# A minibinder against a bacterial nicotinamide-nucleotide amidase

The starting design is an 88-residue minibinder that lays its second strand against an exposed strand of its target, a bacterial nicotinamide-nucleotide amidase. The binder's helix sits to one side of this pairing, while a loop and two further strands face an arginine-rich target helix on the other. Every structure and binding effect described here is a computational prediction, not a measurement.

Target sequence: MSLPADVVTELIRRGLRIATAESLTAGLLAATIADVPGASATLQGGVVAYQNEVKERLLGVDPSRLASHGAVDAGVAAQMAEGARRRLGADIGVATTGVAGPEPHQGRAVGTVYLGIAGLPGPAAEELHLDGDREGIRRGTVEAALRSVLRRLDREARA

Starting design: DDDEEEVKLNYGLGADDLERVSIKSARYNKKKDTVKALFIVVDDDGDEEPVPVDIPVSELQKGRSGNYAYATVNVKGFEVEVEVTLPQ

Predicted complex (target, then binder):
């Protein structure tokens, strides 16, 4: 069974809804979840928060943090995830923000990505260092986000 | 070293703690079957300290798919959740 299918199966089994907040992946995370038959039982929705003003306006990300740290930032990722969870009425929020390239952005190297995770046990943010071109980094981000969700679901079951 | 191979290591902390802890390198030592990670920790004075952490593969929890493995490690009092890609 594929990684997206494993995630959707576990979310449905637990009666959990997931929402996404996507910058660099620009909807690819939500689309990957939606590709799984039956995903409508768990995919609450998502926000493509490509611009900082959308992060603030739709997800409630702190504008002073955006101004001082930029969007490629652990705190911004955590706030994006919590914003998606709360604003879309989901149990879980997952956020992506990072540098897909080809050029560095805001002092961050290509392949630097932050995940935000809200509504599951574990750290509110994760820092990824991904290889590849723009497409590879965006797809690698989706895979890392899904692995993180699944790992946290598996940990919760054991608790 | 011929017995060591660079590996990718992703890691998670609380969002504010990620300003204090970063990864400089991670290598898999084939002979010892151990992931050798070098973290950088920024203390309260802003000074950087390199912190080596050895993670035996026997202490890693395998993921459901692929060659990913996970652990929680203590890095100068920070509880760091790591994900490592194990070599083929």
């Amino acid at each position: 069974m594929s990684l997206p299918a494993d995630v959707v199966t576990e979310l449905i089994r637990r009666g959990l809804r997931i929402a996404t907040a996507e910058s660099l992946t620009a909807g690819l995370l939500a689309a990957t979840i939606a590709d799984v038959p039956g995903a409508s039982a768990t995919l609450q929705g998502g926000v493509v928060a490509y611009q900082n003003e959308v992060k603030e306006r739709l997800l409630g990300v702190d504008p002073s943090r955006l101004a001082s740290h930029g969007a490629v930032d652990a705190g911004v990722a955590a706030q994006m995830a919590e914003g998606a969870r709360r604003r879309l009425g989901a149990d879980i929020g997952v956020a992506t923000t990072g540098v897909a390239g080809p050029e560095p952005h805001q002092g961050r190297a290509v392949g630097t990505v932050y995940l935000g995770i809200a509504g599951l046990p574990g750290p509110a943010a994760e820092e990824l260092h991904l290889d590849g071109d723009r497409e590879g980094i965006r797809r690698g981000t989706v895979e890392a986000a899904l692995r993180s969700v699944l790992r946290r679901l598996d940990r919760e079951a054991r608790a | 070293d011929d017995d060591e191979e660079e590996v990718k290591l992703n890691y998670g902390l609380g969002a504010d703690d990620l300003e204090r802890v970063s990864i400089k390198s991670a290598r898999y030592n084939k002979k010892k079957d151990t992931v050798k990670a070098l973290f950088i920790v920024v203390d309260d004075d802003g000074d950087e300290e390199p912190v080596p952490v050895d993670i035996p593969v026997s202490e890693l929890q395998k993921g459901r798919s692929g060659n990913y493995a996970y652990a929680t490690v203590n890095v100068k009092g920070f509880e760091v959740e790591v994900e490592v890609t194990l070599p083929q």

Each variant is made from the best design so far and compared with it.

## The paired strand and the binder's helix

The first variant changes binder Asn10 to Tyr. The asparagine packs against target Leu128 and hydrogen-bonds to the backbone of His129. The result is a large predicted loss, and no reliable complex emerges. A bulky ring probably cannot replace a small amide so close to the target's backbone.

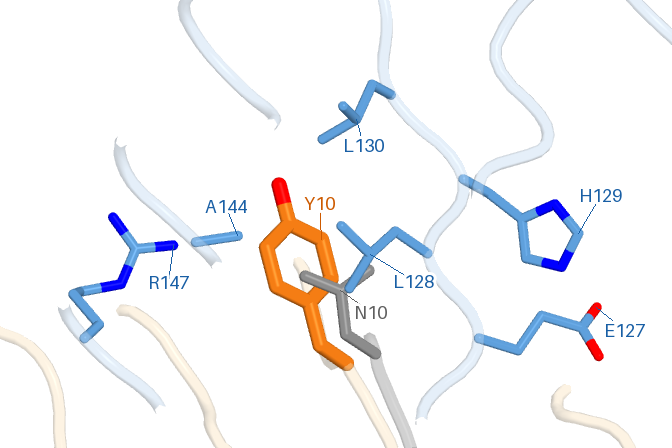
Asn10 to Tyr near target Leu128 and His129, with the old side chain gray, the new one orange and target residues blue. Dashes in these pictures mark polar contacts in a single prediction; some don't hold up in repeat predictions, and the text doesn't count them.

Next, binder Glu19 goes to Tyr and Glu81 to Val. Glu19 bonds with target Arg65 and His69, close to the like charge of Asp73; Glu81 touches Pro123 and pairs with Arg155. The combination is predicted to be neutral. Tyr19 hydrogen-bonds to target Arg65, Asp73 and the Gly75 backbone, Val81 only grazes Arg151, and the strand pairing slides from Glu127 toward His129. The new bonds may offset the lost salt bridges.

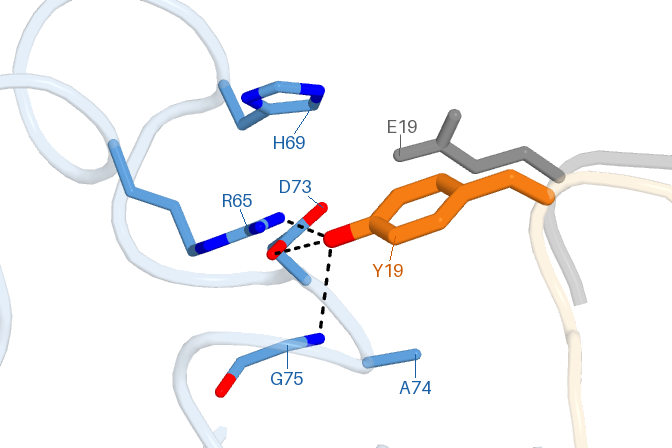
Glu19 to Tyr among target Arg65, His69, Asp73 and Gly75.

Four binder mutations come together: Leu13 to Phe, Ala15 to Leu, Tyr68 to Glu and Tyr70 to Met. Leu13 pairs with the backbone of target Ala125, Ala15 touches Ala74, and the tyrosines rest on Arg147 and Arg151, respectively. The calculation strongly disfavors the set and finds no dependable placement. With both flanks altered, no single mutation can be blamed.

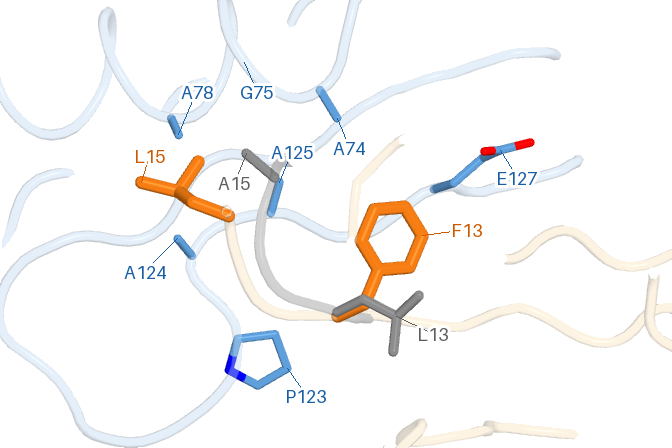
Leu13 to Phe and Ala15 to Leu near target Ala74 and Ala125.

Binder Tyr68 to Gln, on its own, replaces a ring that packs on target Arg147 and hydrogen-bonds to it. Predicted binding is weaker. Glutamine still touches the arginine but loses the bond, and the strand pairing again slides. An aromatic face is plausibly the better partner for arginine's flat, charged end.

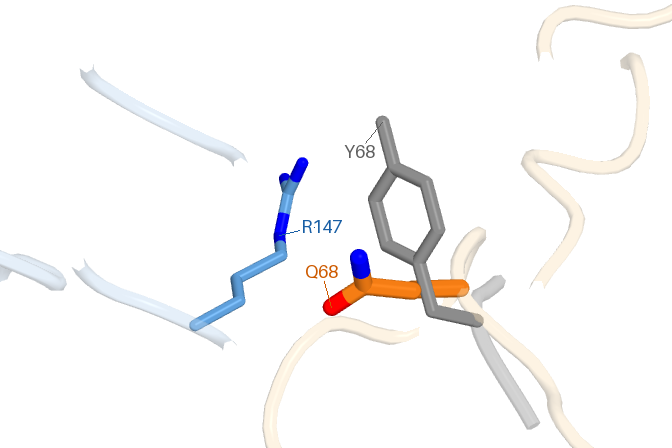
Tyr68 to Gln beside target Arg147.

Another variant combines binder Asn10 to Asp, Leu13 to Phe, Ala15 to Asp and Lys32 to Ser. The first three meet target Leu128 and His129, Ala125, and Ala74, respectively; Lys32 has no stable partner. This is predicted to be highly deleterious, leaving no credible docking. Aspartate lacks asparagine's hydrogen-bond donor, which might matter, but the causes cannot be separated.

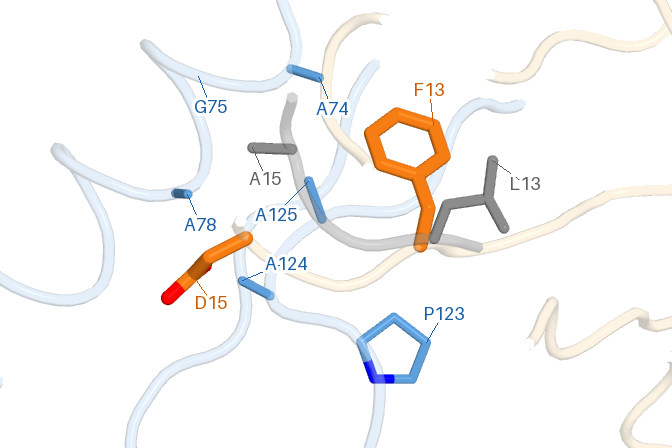
Leu13 to Phe and Ala15 to Asp near target Ala74, Ala124 and Ala125.

Binder Lys8, which forms a salt bridge with target Asp131, becomes Arg. Predicted affinity is essentially unchanged. Arginine keeps the bridge and adds packing on His129, while binder Ala15 leaves target Ala74. Either positive side chain seems to serve.

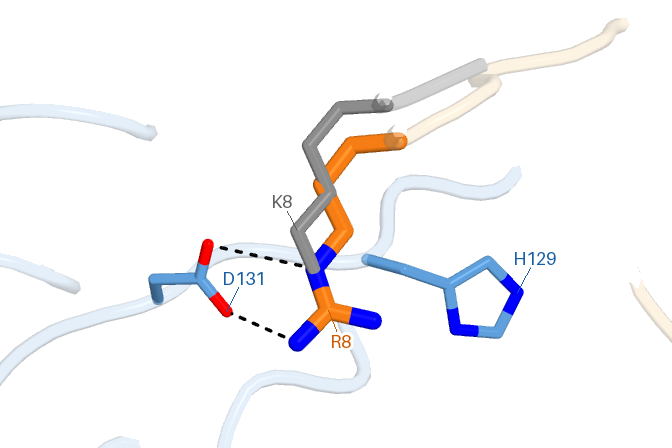
Lys8 to Arg beside target His129 and Asp131.

Binder Leu13 to Met, Leu18 to Asp, Glu19 to Asp and Tyr70 to Trp are tested together. The original residues provide the backbone pairing with target Ala125, packing on Ala74 and Ala125, bonds to Arg65 and His69, and packing on Arg151. Predicted binding is much weaker, and the complex cannot be modelled with confidence. A charge against two alanines makes Asp18 a suspect, though an unproven one.

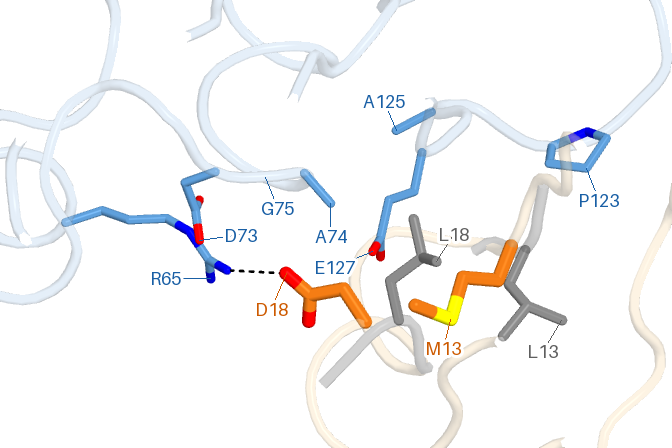
Leu18 to Asp and Leu13 to Met near target Ala74, Ala125 and Glu127.

Binder Leu13 to Tyr comes with Tyr70 to Glu, changing the residues that meet target Ala125 and Arg151. The calculation disfavors the pair. Yet Tyr13 reaches target Ala74, Tyr114 and Glu127, and Glu70 forms salt bridges with Arg151 and Arg155. Binder Ala15 and Leu18 each give up some packing, so the new ring may be displacing its neighbors.

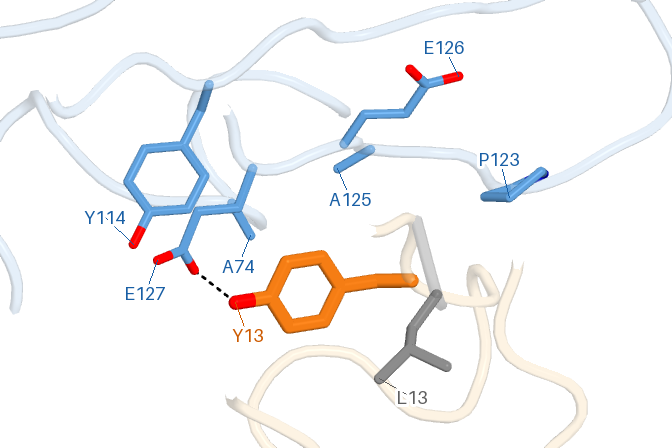
Leu13 to Tyr among target Ala74, Tyr114, Ala125 and Glu127.

## The loop facing the target's helices

Binder Arg64 to Phe removes a side chain that packs on target Leu150 and pairs with Glu10 and Asp154. It brings a predicted loss. The ring lies against Leu150 and Asp154, the salt bridges disappear, and the strand pairing shifts. Phenylalanine may fit this spot too poorly to repay what it removes.

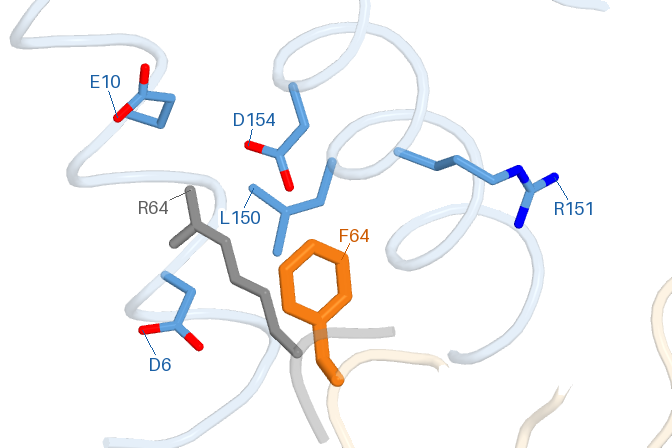
Arg64 to Phe near target Glu10, Leu150 and Asp154.

Its neighbor, binder Ser65, has no lasting target contact and is changed to Tyr. The predicted gain is large, and this becomes the best design so far. The tyrosine packs on target Ser2 and Leu3 and hydrogen-bonds to Asp6, although binder Arg64 loses its bridge to target Glu10. The ring likely covers surface that serine could not reach.

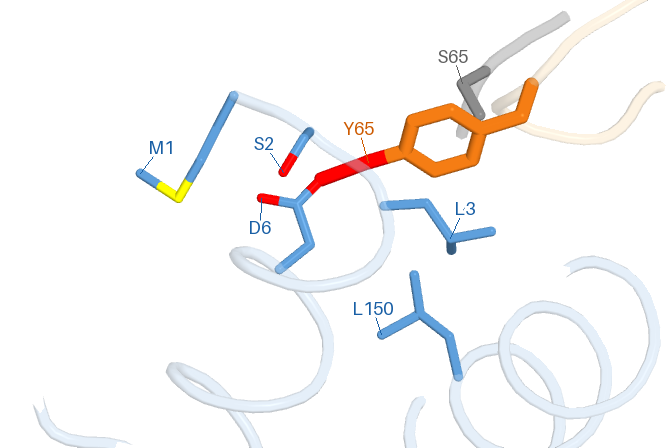
Ser65 to Tyr beside target Ser2, Leu3 and Asp6.

## Both flanks of the paired strand

With Tyr65 in place, binder Leu13 goes to Phe, Ala15 to Asp, Ile23 to Val and Arg64 to Thr. The old residues meet target Ala125, Ala74, His129 (faintly), and Leu150 and Asp154, respectively. Predicted affinity is lower. Phe13 spreads over target Ala74 and Tyr114, but binder Leu18 loses its packing, Asp15 only brushes the target, and Val23 and Thr64 make no consistent contact. As with Tyr13, a ring here may crowd out Leu18.

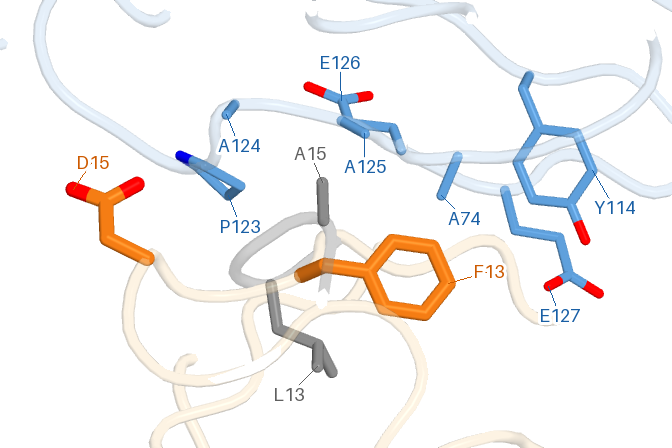
Leu13 to Phe and Ala15 to Asp near target Ala74, Tyr114 and Ala125.

Binder Asp1 to Ser accompanies Leu18 to Met. Asp1 has no regular partner, while Leu18 rests on target Ala74 and Ala125. The pair is predicted to be beneficial, and both mutations are carried forward. Met18 keeps those contacts and extends to Glu126 and Glu127, whereas Ser1 stays uninvolved. Methionine's flexible reach is the likelier cause, though it is not tested alone.

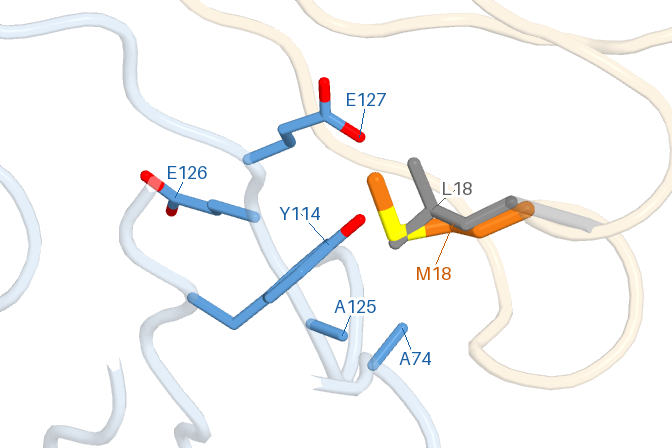
Leu18 to Met against target Ala74, Ala125, Glu126 and Glu127.

Then come binder Tyr11 to Ala and Ile23 to Phe. Tyr11 holds target Glu127 through both backbone and side chain; Ile23 skims His129. Predicted binding weakens. Ala11 retains only the backbone pairing, and Phe23 packs on His129, which apparently does not make up for the missing tyrosine.

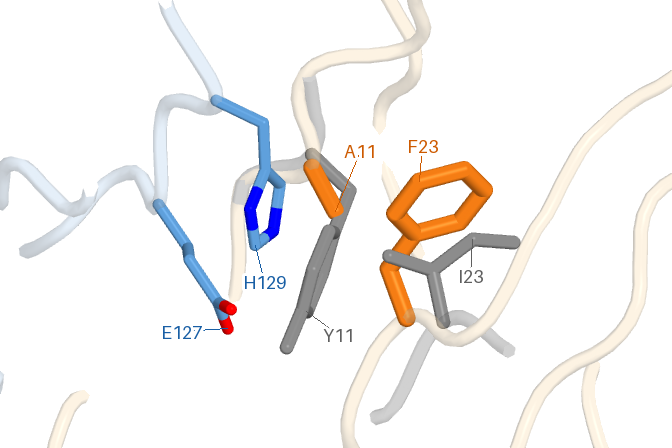
Tyr11 to Ala and Ile23 to Phe beside target Glu127 and His129.

Binder Leu9 to Val, Glu19 to Gln, Arg64 to Ile and Tyr65 to Gln form one variant. Leu9 grazes target His129, Glu19 bonds with Arg65 and His69, Arg64 meets Leu150 and Asp154, and Tyr65 lies on Ser2, Leu3, Asp6 and Leu150. The set is predicted to be deleterious. Val9 changes little, Gln19 and Ile64 lose their salt bridges, and Gln65 hardly reaches the target. Losing the ring probably contributes, given its earlier effect alone.

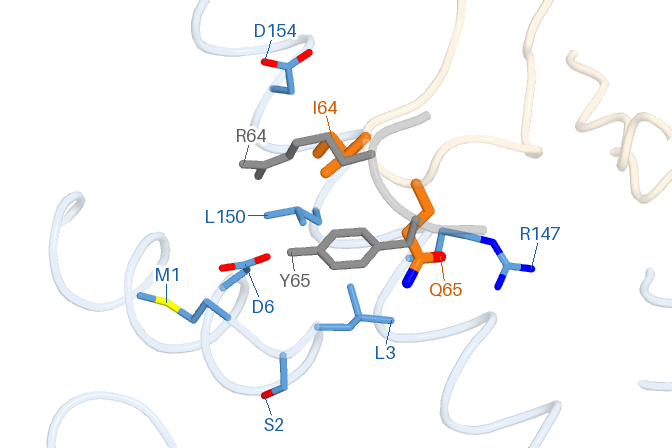
Tyr65 to Gln and Arg64 to Ile near target Leu3, Asp6, Leu150 and Asp154.

Binder Glu48 to Lys reverses a charge with no persistent target contact. The calculation rates it about the same. Lysine finds no partner either, presumably because it is too far from the target.

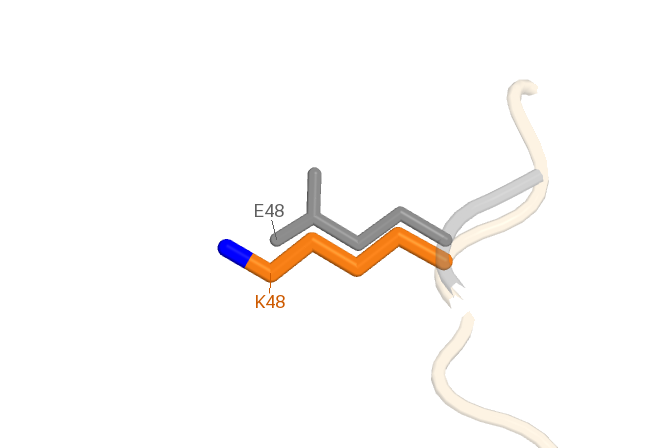
Glu48 to Lys, with no target residue close enough to draw.

## Along the arginine-rich helix

Binder Leu13 to Ala and Arg64 to Pro are combined with Val84 to Ala and Thr85 to Ser. Leu13 pairs with target Ala125, Arg64 contacts Leu150 and Asp154, and the other two lie off the interface. The calculation favors this variant, and all four mutations are kept. Ala13 pairs with both target Ala124 and Ala125, and Pro64 packs on Leu150, Arg151 and Asp154. Binder Tyr65 trades target Ser2 and its Asp6 bond for Glu143 and Arg147, while binder Met18 leaves Ala125. Proline may stiffen the loop and alanine may ease the strand pairing, but neither is isolated.

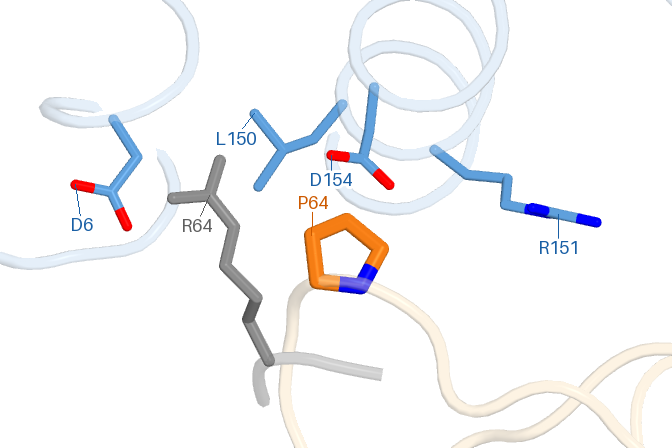
Arg64 to Pro against target Leu150, Arg151 and Asp154.

Binder Tyr68 to Arg and Glu83 to Asp alter two partners of target Arg147, one packing on it and the other forming a salt bridge. Predicted affinity is far lower. Arg68 holds no contact, and the shorter Asp83 pairs with target Arg151 instead. Arg147 thus loses both partners, and the added positive charge may repel it.

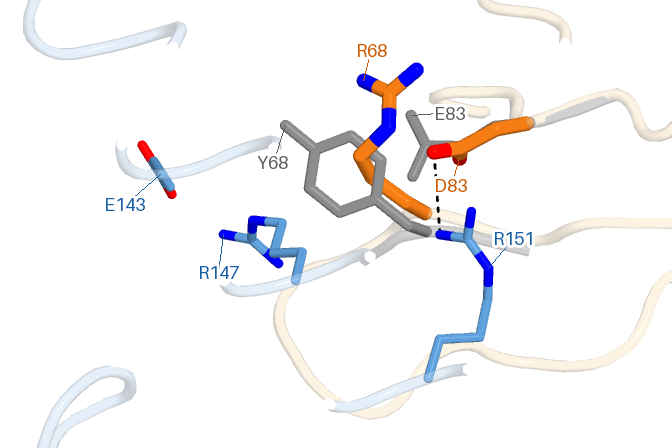
Tyr68 to Arg and Glu83 to Asp near target Arg147 and Arg151.

## What this target wants

The best design overall carries Ser1, Ala13, Met18, Pro64, Tyr65, Ala84 and Ser85. Its interface is confidently modelled, and its predicted binding is much stronger than the starting design's.

Final design: SDDEEEVKLNYGAGADDMERVSIKSARYNKKKDTVKALFIVVDDDGDEEPVPVDIPVSELQKGPYGNYAYATVNVKGFEVEVEASLPQ

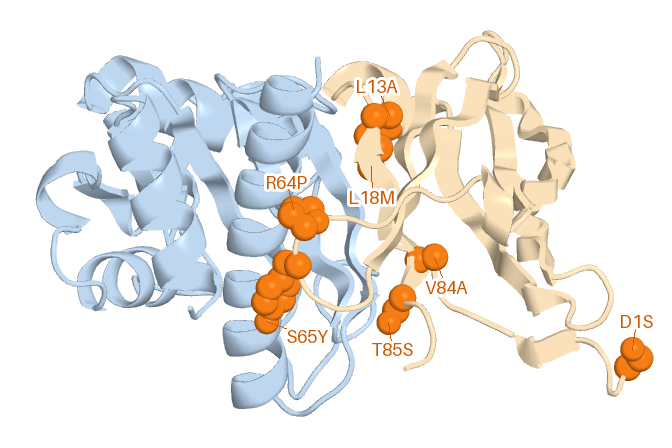
The final complex, with the target pale blue, the binder pale orange and the side chains that differ from the start as orange spheres.

The predictions favor a binder strand paired along target Ala124 to His129, with a small amide at binder position 10, tyrosine at 11 and, in the best combination, alanine at 13. Beside it, they favor a flexible hydrophobic residue at 18. Binder Lys8 (or Arg) meets target Asp131, and Glu19 meets target Arg65, though that bridge appears replaceable.

On the other flank, the clearest predicted gain comes from tyrosine at binder position 65, against target Leu3, and proline suits position 64 in the best design. Target Arg147, Arg151 and Arg155 are met by binder tyrosines at 68 and 70 and glutamates at 81 and 83.

The predictions argue against a ring at binder position 10 or 64 and against giving up Tyr65 or Tyr68. From combined mutations, they also caution against rings at 13, removing Tyr11, a negative charge at 18 and a positive charge facing target Arg147. Extra contacts at one position are no guarantee of a predicted gain when neighboring residues lose theirs.